A binder for this site on a DUF5615 domain-containing protein from Halobacteria faces a mixed chemical problem. The surface is mostly loops, where hydrophobic side chains lie among charged ones and exposed backbone groups.

Target: MQILADTNVPDEYVSALRGDGHTVVYSRDITQLGPEASDAAITEYAESEGYAILSTDVSDFSERDATVPILVAPQDMSGGDVRAAVARLAALPFDPAETEPIWLTGL

Starting 91-residue minibinder: SRILAVEMAIIKLAGAELNFEDRRRGAKEINKMIREAIKDTKRELEEAKREGGEEGEKLARDLKFDIDYLKRLQLLFIRYMRKEHGVELPN

The predicted pose of the binder on its target:
């Protein structure tokens, strides 16, 4: 899975997801975006390049009609919990972009 | 867990080579499984609320997340079965 991580996503989450073979990039490290990109710019880039968006706060992207998955992992999760939750979602036959943001807590 | 069992059933059905009628029947059974999971989780939520206290409130929050996820899972499953297999399921 290609995952675009918002600025506040803990390094532990990114490391865990990369360990499972996902492509994970921070939005701040994308040349077209940078560290001060708006949520709208992040969403447009993710849609154009086929990234799921990983955020720590549902409010950041909750009012967007995005065509890519929005995954919410609050900062009190472990990297292992995030990795396991994403693996479960990736195994399902669904397009997760067809629903509201998905909280990874409790998966 | 009950959510994991639902997820595994969905994955198994999606990967199976079935004719239309067998797939339709399997989908109806999974939809029923999701409804029962929601009902059972709501029952546990009411028990957690009645017990109260710090532990009851923590459990209630977890069960609310489970109910919300199961409802989303049901919607996604219904849409998947319609789009990919032409099977209509009740909400």
């Amino acid at each position: 899975m290609q995952i675009l991580a918002d600025t506040n996503v803990p390094d532990e989450y990114v490391s865990a997801l990369r360990g499972d073979g996902h492509t994970v990039v921070y939005s701040r490290d994308i040349t077209q975006l940078g560290p001060e990109a708006s949520d709208a710019a992040i969403t447009e880039y993710a849609e154009s390049e086929g990234y799921a968006i990983l955020s720590t706060d549902v409010s950041d992207f909750s009012e967007r009609d995005a065509t890519v998955p929005i995954l919410v992992a609050p900062q009190d999760m472990s990297g292992g919990d995030v990795r396991a939750a994403v693996a479960r979602l990736a195994a399902l036959p669904f397009d997760p972009a067809e629903t509201e943001p998905i909280w990874l807590t409790g998966l | 867990s009950r959510i994991l069992a639902v997820e595994m059933a969905i994955i198994k059905l999606a990967g199976a080579e079935l004719n239309f009628e067998d797939r339709r029947r399997g989908a109806k059974e999974i939809n029923k499984m999701i409804r029962e999971a929601i009902k059972d989780t709501k029952r546990e939520l009411e028990e957690a609320k009645r017990e109260g206290g710090e532990e009851g409130e923590k459990l209630a929050r977890d069960l609310k997340f489970d109910i919300d996820y199961l409802k989303r899972l049901q919607l996604l499953f219904i849409r998947y079965m319609r789009k990919e297999h032409g099977v209509e399921l009740p909400n």

All structures and changes in binding here are computed rather than measured. Each design edits the baseline, the best binder so far.

## Design 1

Does Y to L at position 80 help or harm binding?

Prediction: It harms it greatly. On binder helix 3, Y80 rests against target P93 and F94, whereas the L variant cannot be placed reliably. A flat ring probably suits this patch better than a branched chain.

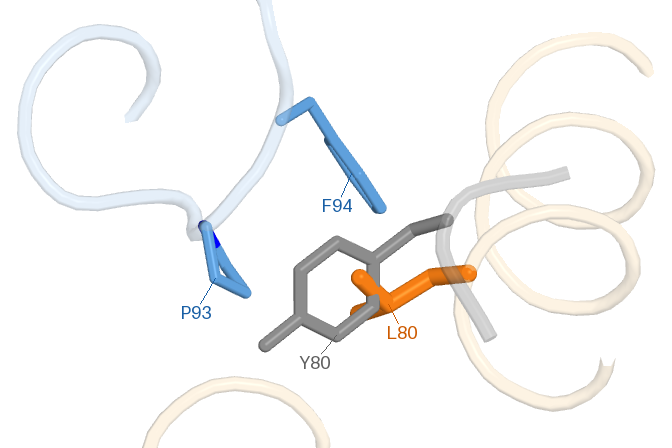
Y to L at position 80 beside target P93 and F94, with the old side chain gray, the new orange and target residues blue. Only one of the repeated predictions is pictured each time, with dashes for its possible hydrogen bonds; the text counts only contacts that most of the models share.

## Design 2

What is the expected outcome of E to R at position 7, R to K at position 72 and L to F at position 76?

Prediction: Probably diminished binding. In the baseline, E7 pairs with target R88, R72 pairs with target E100, and L76 meets target F94, E98 and T99. The variant has no dependable pose. Repulsion from target R88 may contribute, but the edits cannot be separated.

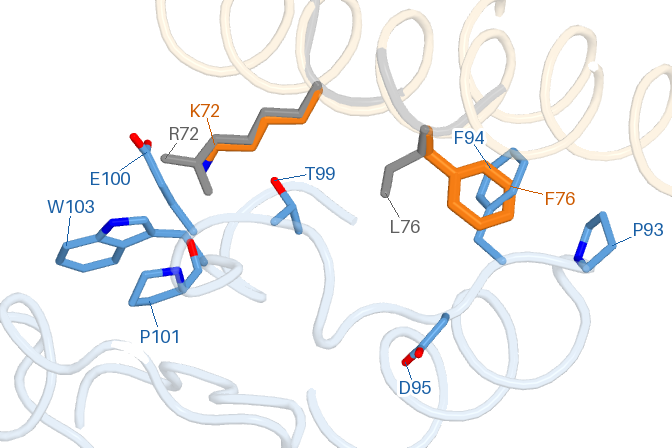
L to F at position 76 and R to K at position 72, overlaid on the baseline's pose near target F94, T99 and E100.

## Design 3

Does L to K at position 75 strengthen or weaken binding?

Prediction: It strengthens it greatly, and this becomes the baseline. Neither side chain at this helix 3 position touches the target steadily, so direct contacts do not explain the gain. Elsewhere, binder F65 reaches target G106 and L107, and binder R72 hydrogen-bonds to the target's P96 backbone, while some contacts with target E98 and T99 lapse.

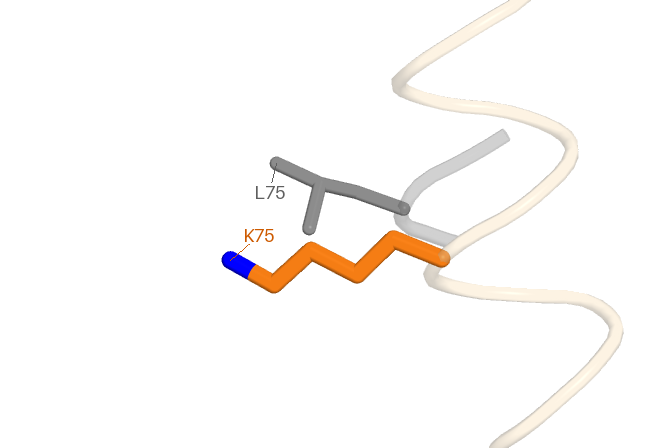
L to K at position 75, with no target residue near enough to draw.

## Design 4

What do E to L at position 7 and A to S at position 16 do to affinity?

Prediction: They lower it. On binder helix 1, L7 keeps contact with target L92 and adds L107, but cannot form the salt bridge to target R88. Position 16, in a binder loop, has no stable contact either way. The lost charge pair is a plausible cause, though not isolated here.

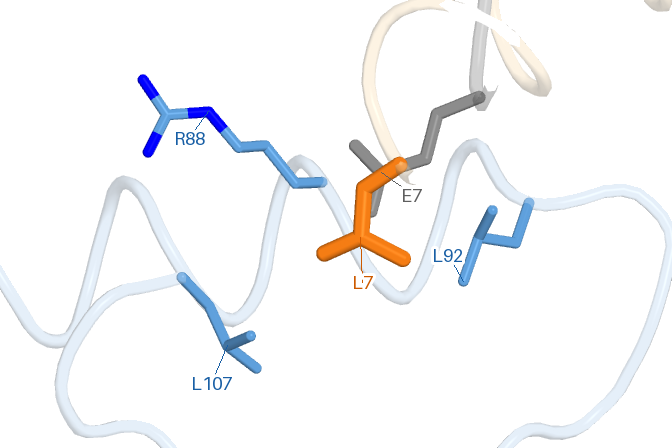
E to L at position 7 among target R88, L92 and L107.

## Design 5

With R to N at position 72, does the binder gain or lose affinity?

Prediction: It loses a great deal. On helix 3, the long R72 forms a salt bridge with target E100 and hydrogen-bonds to the target backbone at P96 and E100. The short, neutral N only grazes target E100 and P101, and apparently nothing in this design compensates.

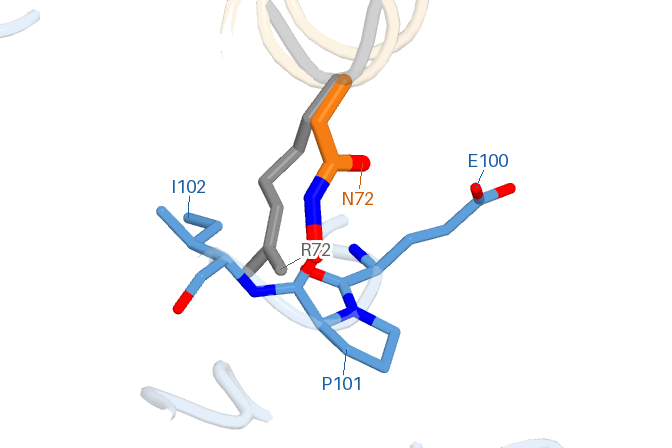
R to N at position 72 near target E100, P101 and I102, with the old binder overlaid on the new pose.

## Design 6

Do E to Q at position 7 and R to F at position 72 help or harm binding?

Prediction: They harm it severely, and no trustworthy pose emerges. The edits remove the charges that pair with target R88 and E100, and the F side chain cannot replace the hydrogen bonds to the target backbone. Either edit or both may be responsible.

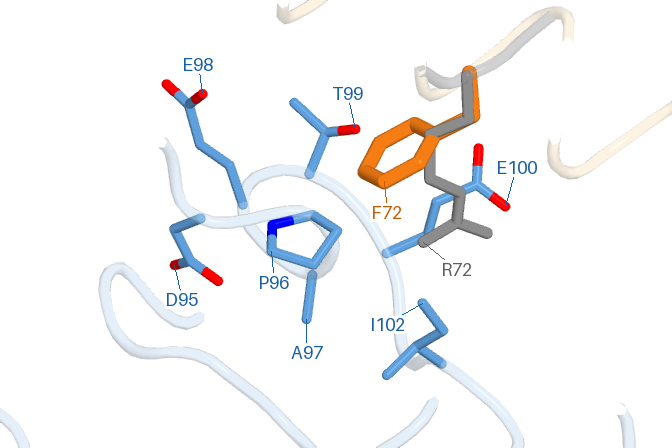
R to F at position 72, overlaid on the baseline's pose near target P96, E100 and I102.

## Design 7

What is the expected outcome of D to M at position 68 and R to N at position 72?

Prediction: Probably improved binding, and both edits join the baseline. On helix 3, D68 has no lasting contact, whereas M68 lies against target W103. N72 gives up the salt bridge to target E100, but touches target I102 and hydrogen-bonds to the W103 backbone. Only M68 distinguishes this from design 5, so its hydrophobic contact may help seat N72.

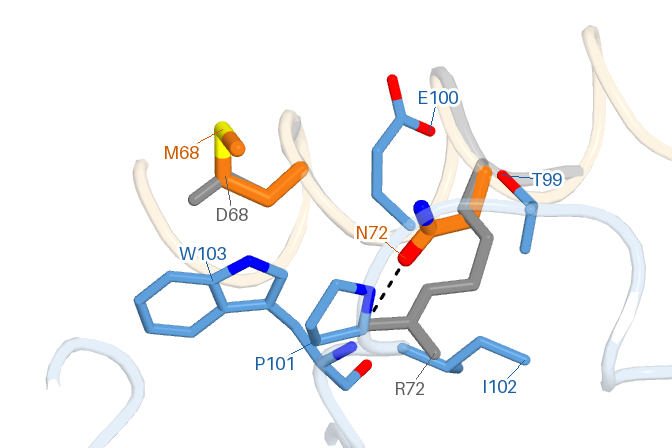
D to M at position 68 and R to N at position 72 near target I102 and W103, with the old binder overlaid on the new pose.

## Design 8

Do F to I at position 65, N to H at position 72 and K to H at position 83 strengthen or weaken binding?

Prediction: They weaken it sharply. Along binder helix 3, I65 keeps target W103 but loses P74, H72 lacks the hydrogen bond to target W103, and H83 drops the salt bridge to target E98. Any of these losses could matter.

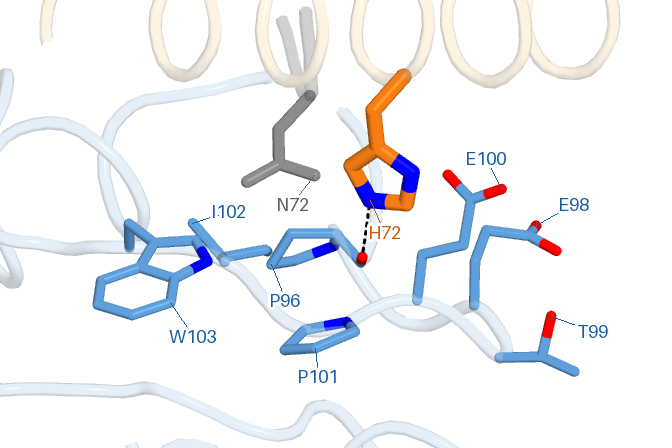
N to H at position 72 near target P101, I102 and W103.

## Design 9

What do E to L at position 7, F to R at position 65 and M to E at position 68 do to affinity?

Prediction: They lower it greatly. The binder shifts, L7 cannot pair with target R88, R65 loses target P74, and E68 leaves target W103. Charged side chains probably suit that hydrophobic patch poorly, though no single edit can be blamed.

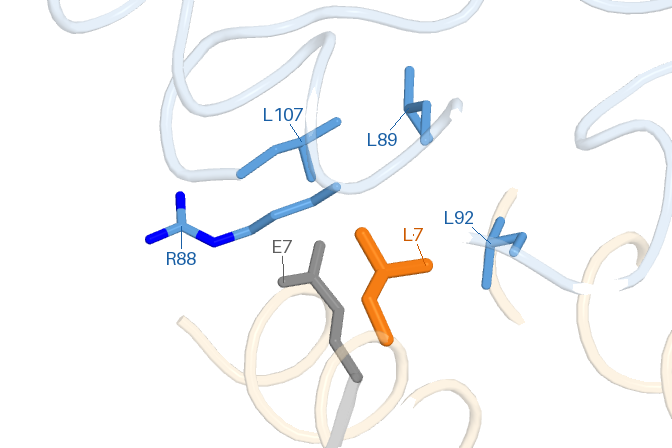
E to L at position 7 beside target R88, L89, L92 and L107.

## Design 10

With L to R at position 4, R to V at position 61 and D to I at position 62, does the binder gain or lose affinity?

Prediction: It gains affinity, and all three edits carry forward. On helix 3, I62 removes a negative charge near target D76 and brushes target T105, but V61 forfeits a salt bridge to that same D76. On helix 1, R4 retains contact with target L107 while bringing a like charge near target R88. These mixed changes do not clearly explain the gain.

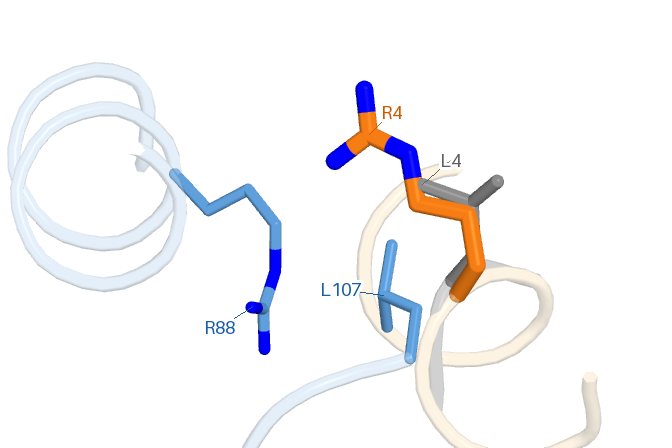
L to R at position 4 beside target R88 and L107.

## Design 11

Does Y to Q at position 69 help or harm binding?

Prediction: It harms it badly. On helix 3, Y69 nestles against target I102, W103 and T105, while the Q variant's placement is uncertain. A slimmer, polar side chain probably cannot replace the ring's broad surface.

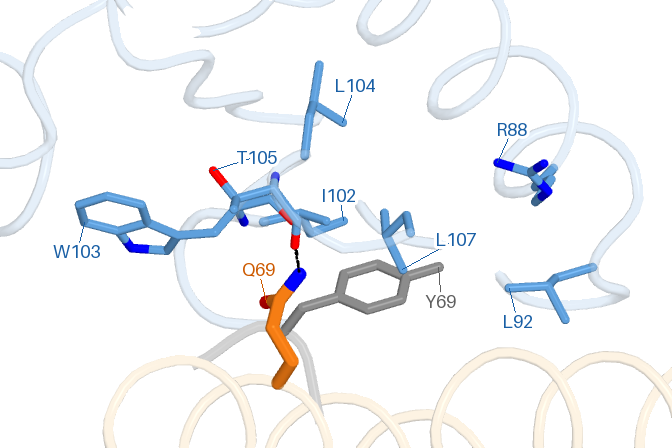
Y to Q at position 69 near target I102, W103 and T105.

## Design 12

What is the expected outcome of I to K at position 62?

Prediction: Probably improved binding, and K62 enters the baseline. Where I62 only skims target T105, K62 hydrogen-bonds to the target's G106 backbone. Its long reach and terminal amino group seem to suit an exposed carbonyl.

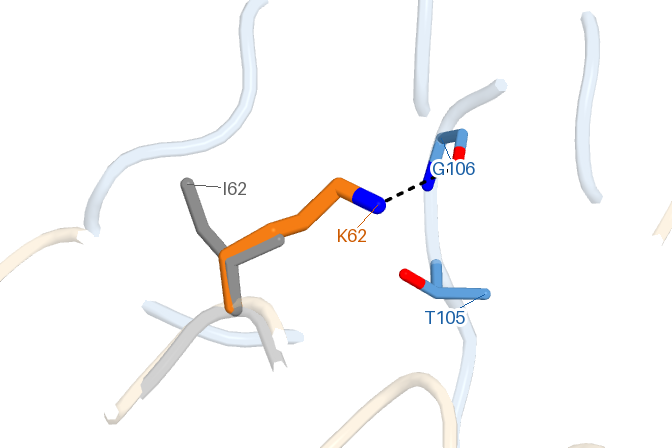
I to K at position 62 beside target T105 and G106.

## Design 13

Does F to L at position 65 strengthen or weaken binding?

Prediction: It weakens it greatly. Binder F65 sits against target V58, V72, A73, P74 and W103. L keeps only P74 and W103, and binder Y69 also loses target W103. Hydrophobicity alone appears insufficient without a ring's size and shape.

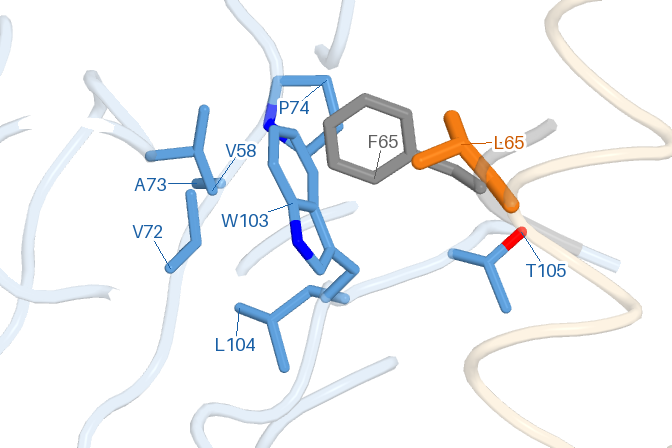
F to L at position 65 among target V58, V72, A73, P74 and W103.

## Design 14

What does E to L at position 7, alone, do to affinity?

Prediction: It lowers it steeply. L7 touches target L89, L92 and L107, but the salt bridge to target R88 disappears. The binder moves, its K62 losing target G106 and its F65 losing target V72 and A73. The charge pair probably helps hold the binder in register.

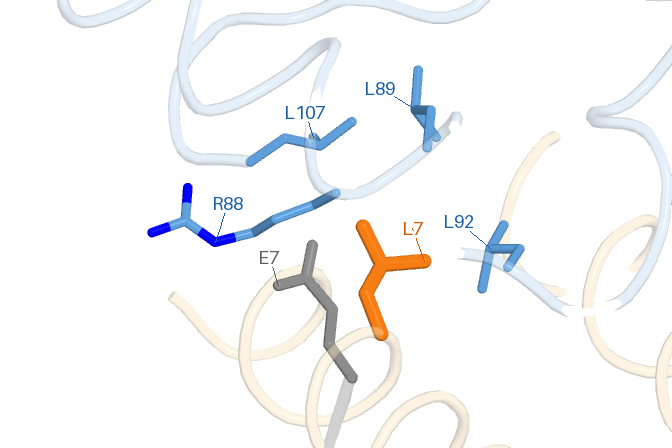
E to L at position 7 among target R88, L89, L92 and L107.

## Design 15

With F to W at position 65, does the binder gain or lose affinity?

Prediction: Neither; affinity is about the same, and the baseline keeps F. W65 covers much the same patch, losing target V72 but adding L104 and T105. Either aromatic side chain seems to fit.

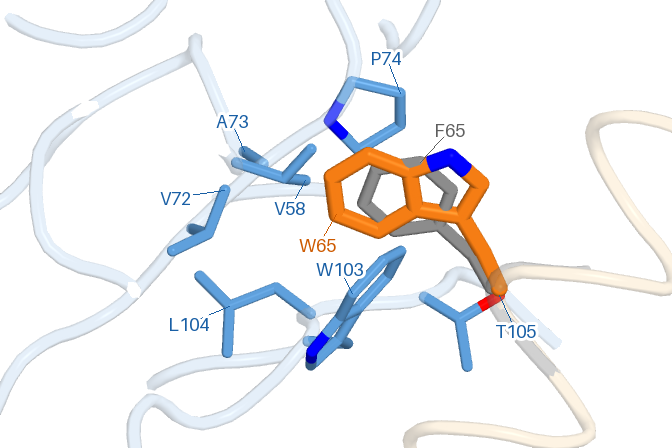
F to W at position 65 among target V58, P74, W103, L104 and T105.

## Design 16

Does A to V at position 14 help or harm binding?

Prediction: Neither, really, so A stays. Both side chains touch target P93 from helix 1. With V, binder I10 loses target L92 and binder R79 no longer leans on target E98, apparently at little cost.

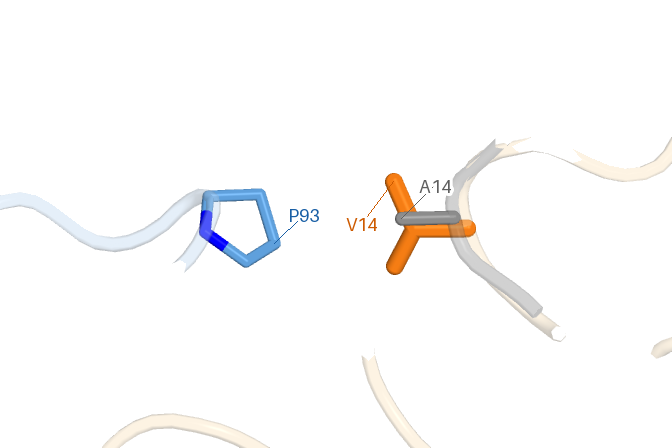
A to V at position 14 beside target P93.

## Design 17

What is the expected outcome of Y to F at position 80?

Prediction: Probably unchanged binding, and the baseline keeps Y. Both rings cover target P93 and F94. Together with design 1, this suggests that the ring matters and the hydroxyl is dispensable.

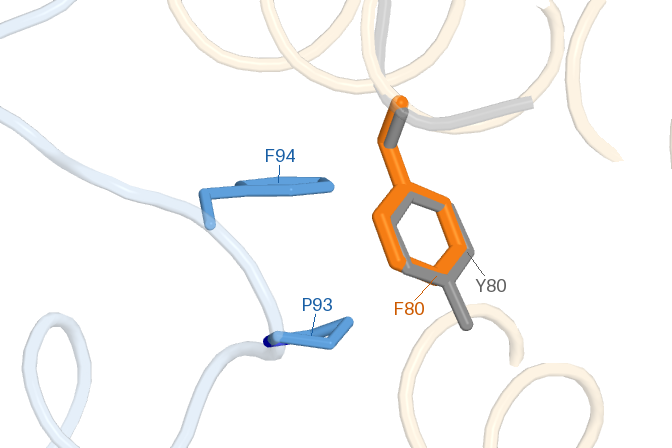
Y to F at position 80 beside target P93 and F94.

## What the predictions favor

Design 12 is the best overall, predicted to bind far better than the start. It carries R4, V61, K62, M68, N72 and K75, the last forming a salt bridge with target E100 in this complex.

Final sequence: SRIRAVEMAIIKLAGAELNFEDRRRGAKEINKMIREAIKDTKRELEEAKREGGEEGEKLAVKLKFDIMYLKNLQKLFIRYMRKEHGVELPN

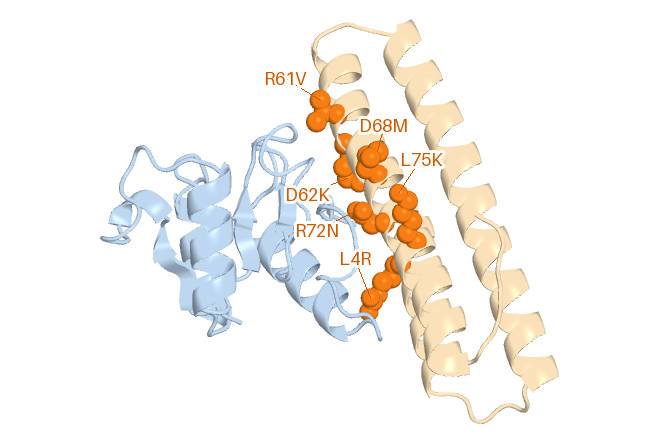
The final complex, with the target pale blue, the binder pale orange and side chains that differ from the start as orange spheres.

The predictions favor aromatic anchors along binder helix 3: F or W at position 65 against target P74 and W103, Y at 69 against target I102, W103 and T105, and Y or F at 80 against target P93 and F94.

Around these, they favor binder E7 opposite target R88, K62 reaching the target's G106 backbone, and K over L at position 75. Binder M68 and N72 are favored together, meeting the side chain and backbone of target W103.

They disfavor replacing the aromatic anchors with smaller, nonaromatic side chains, trading binder E7's charge for hydrophobic contact, and introducing N72 without M68.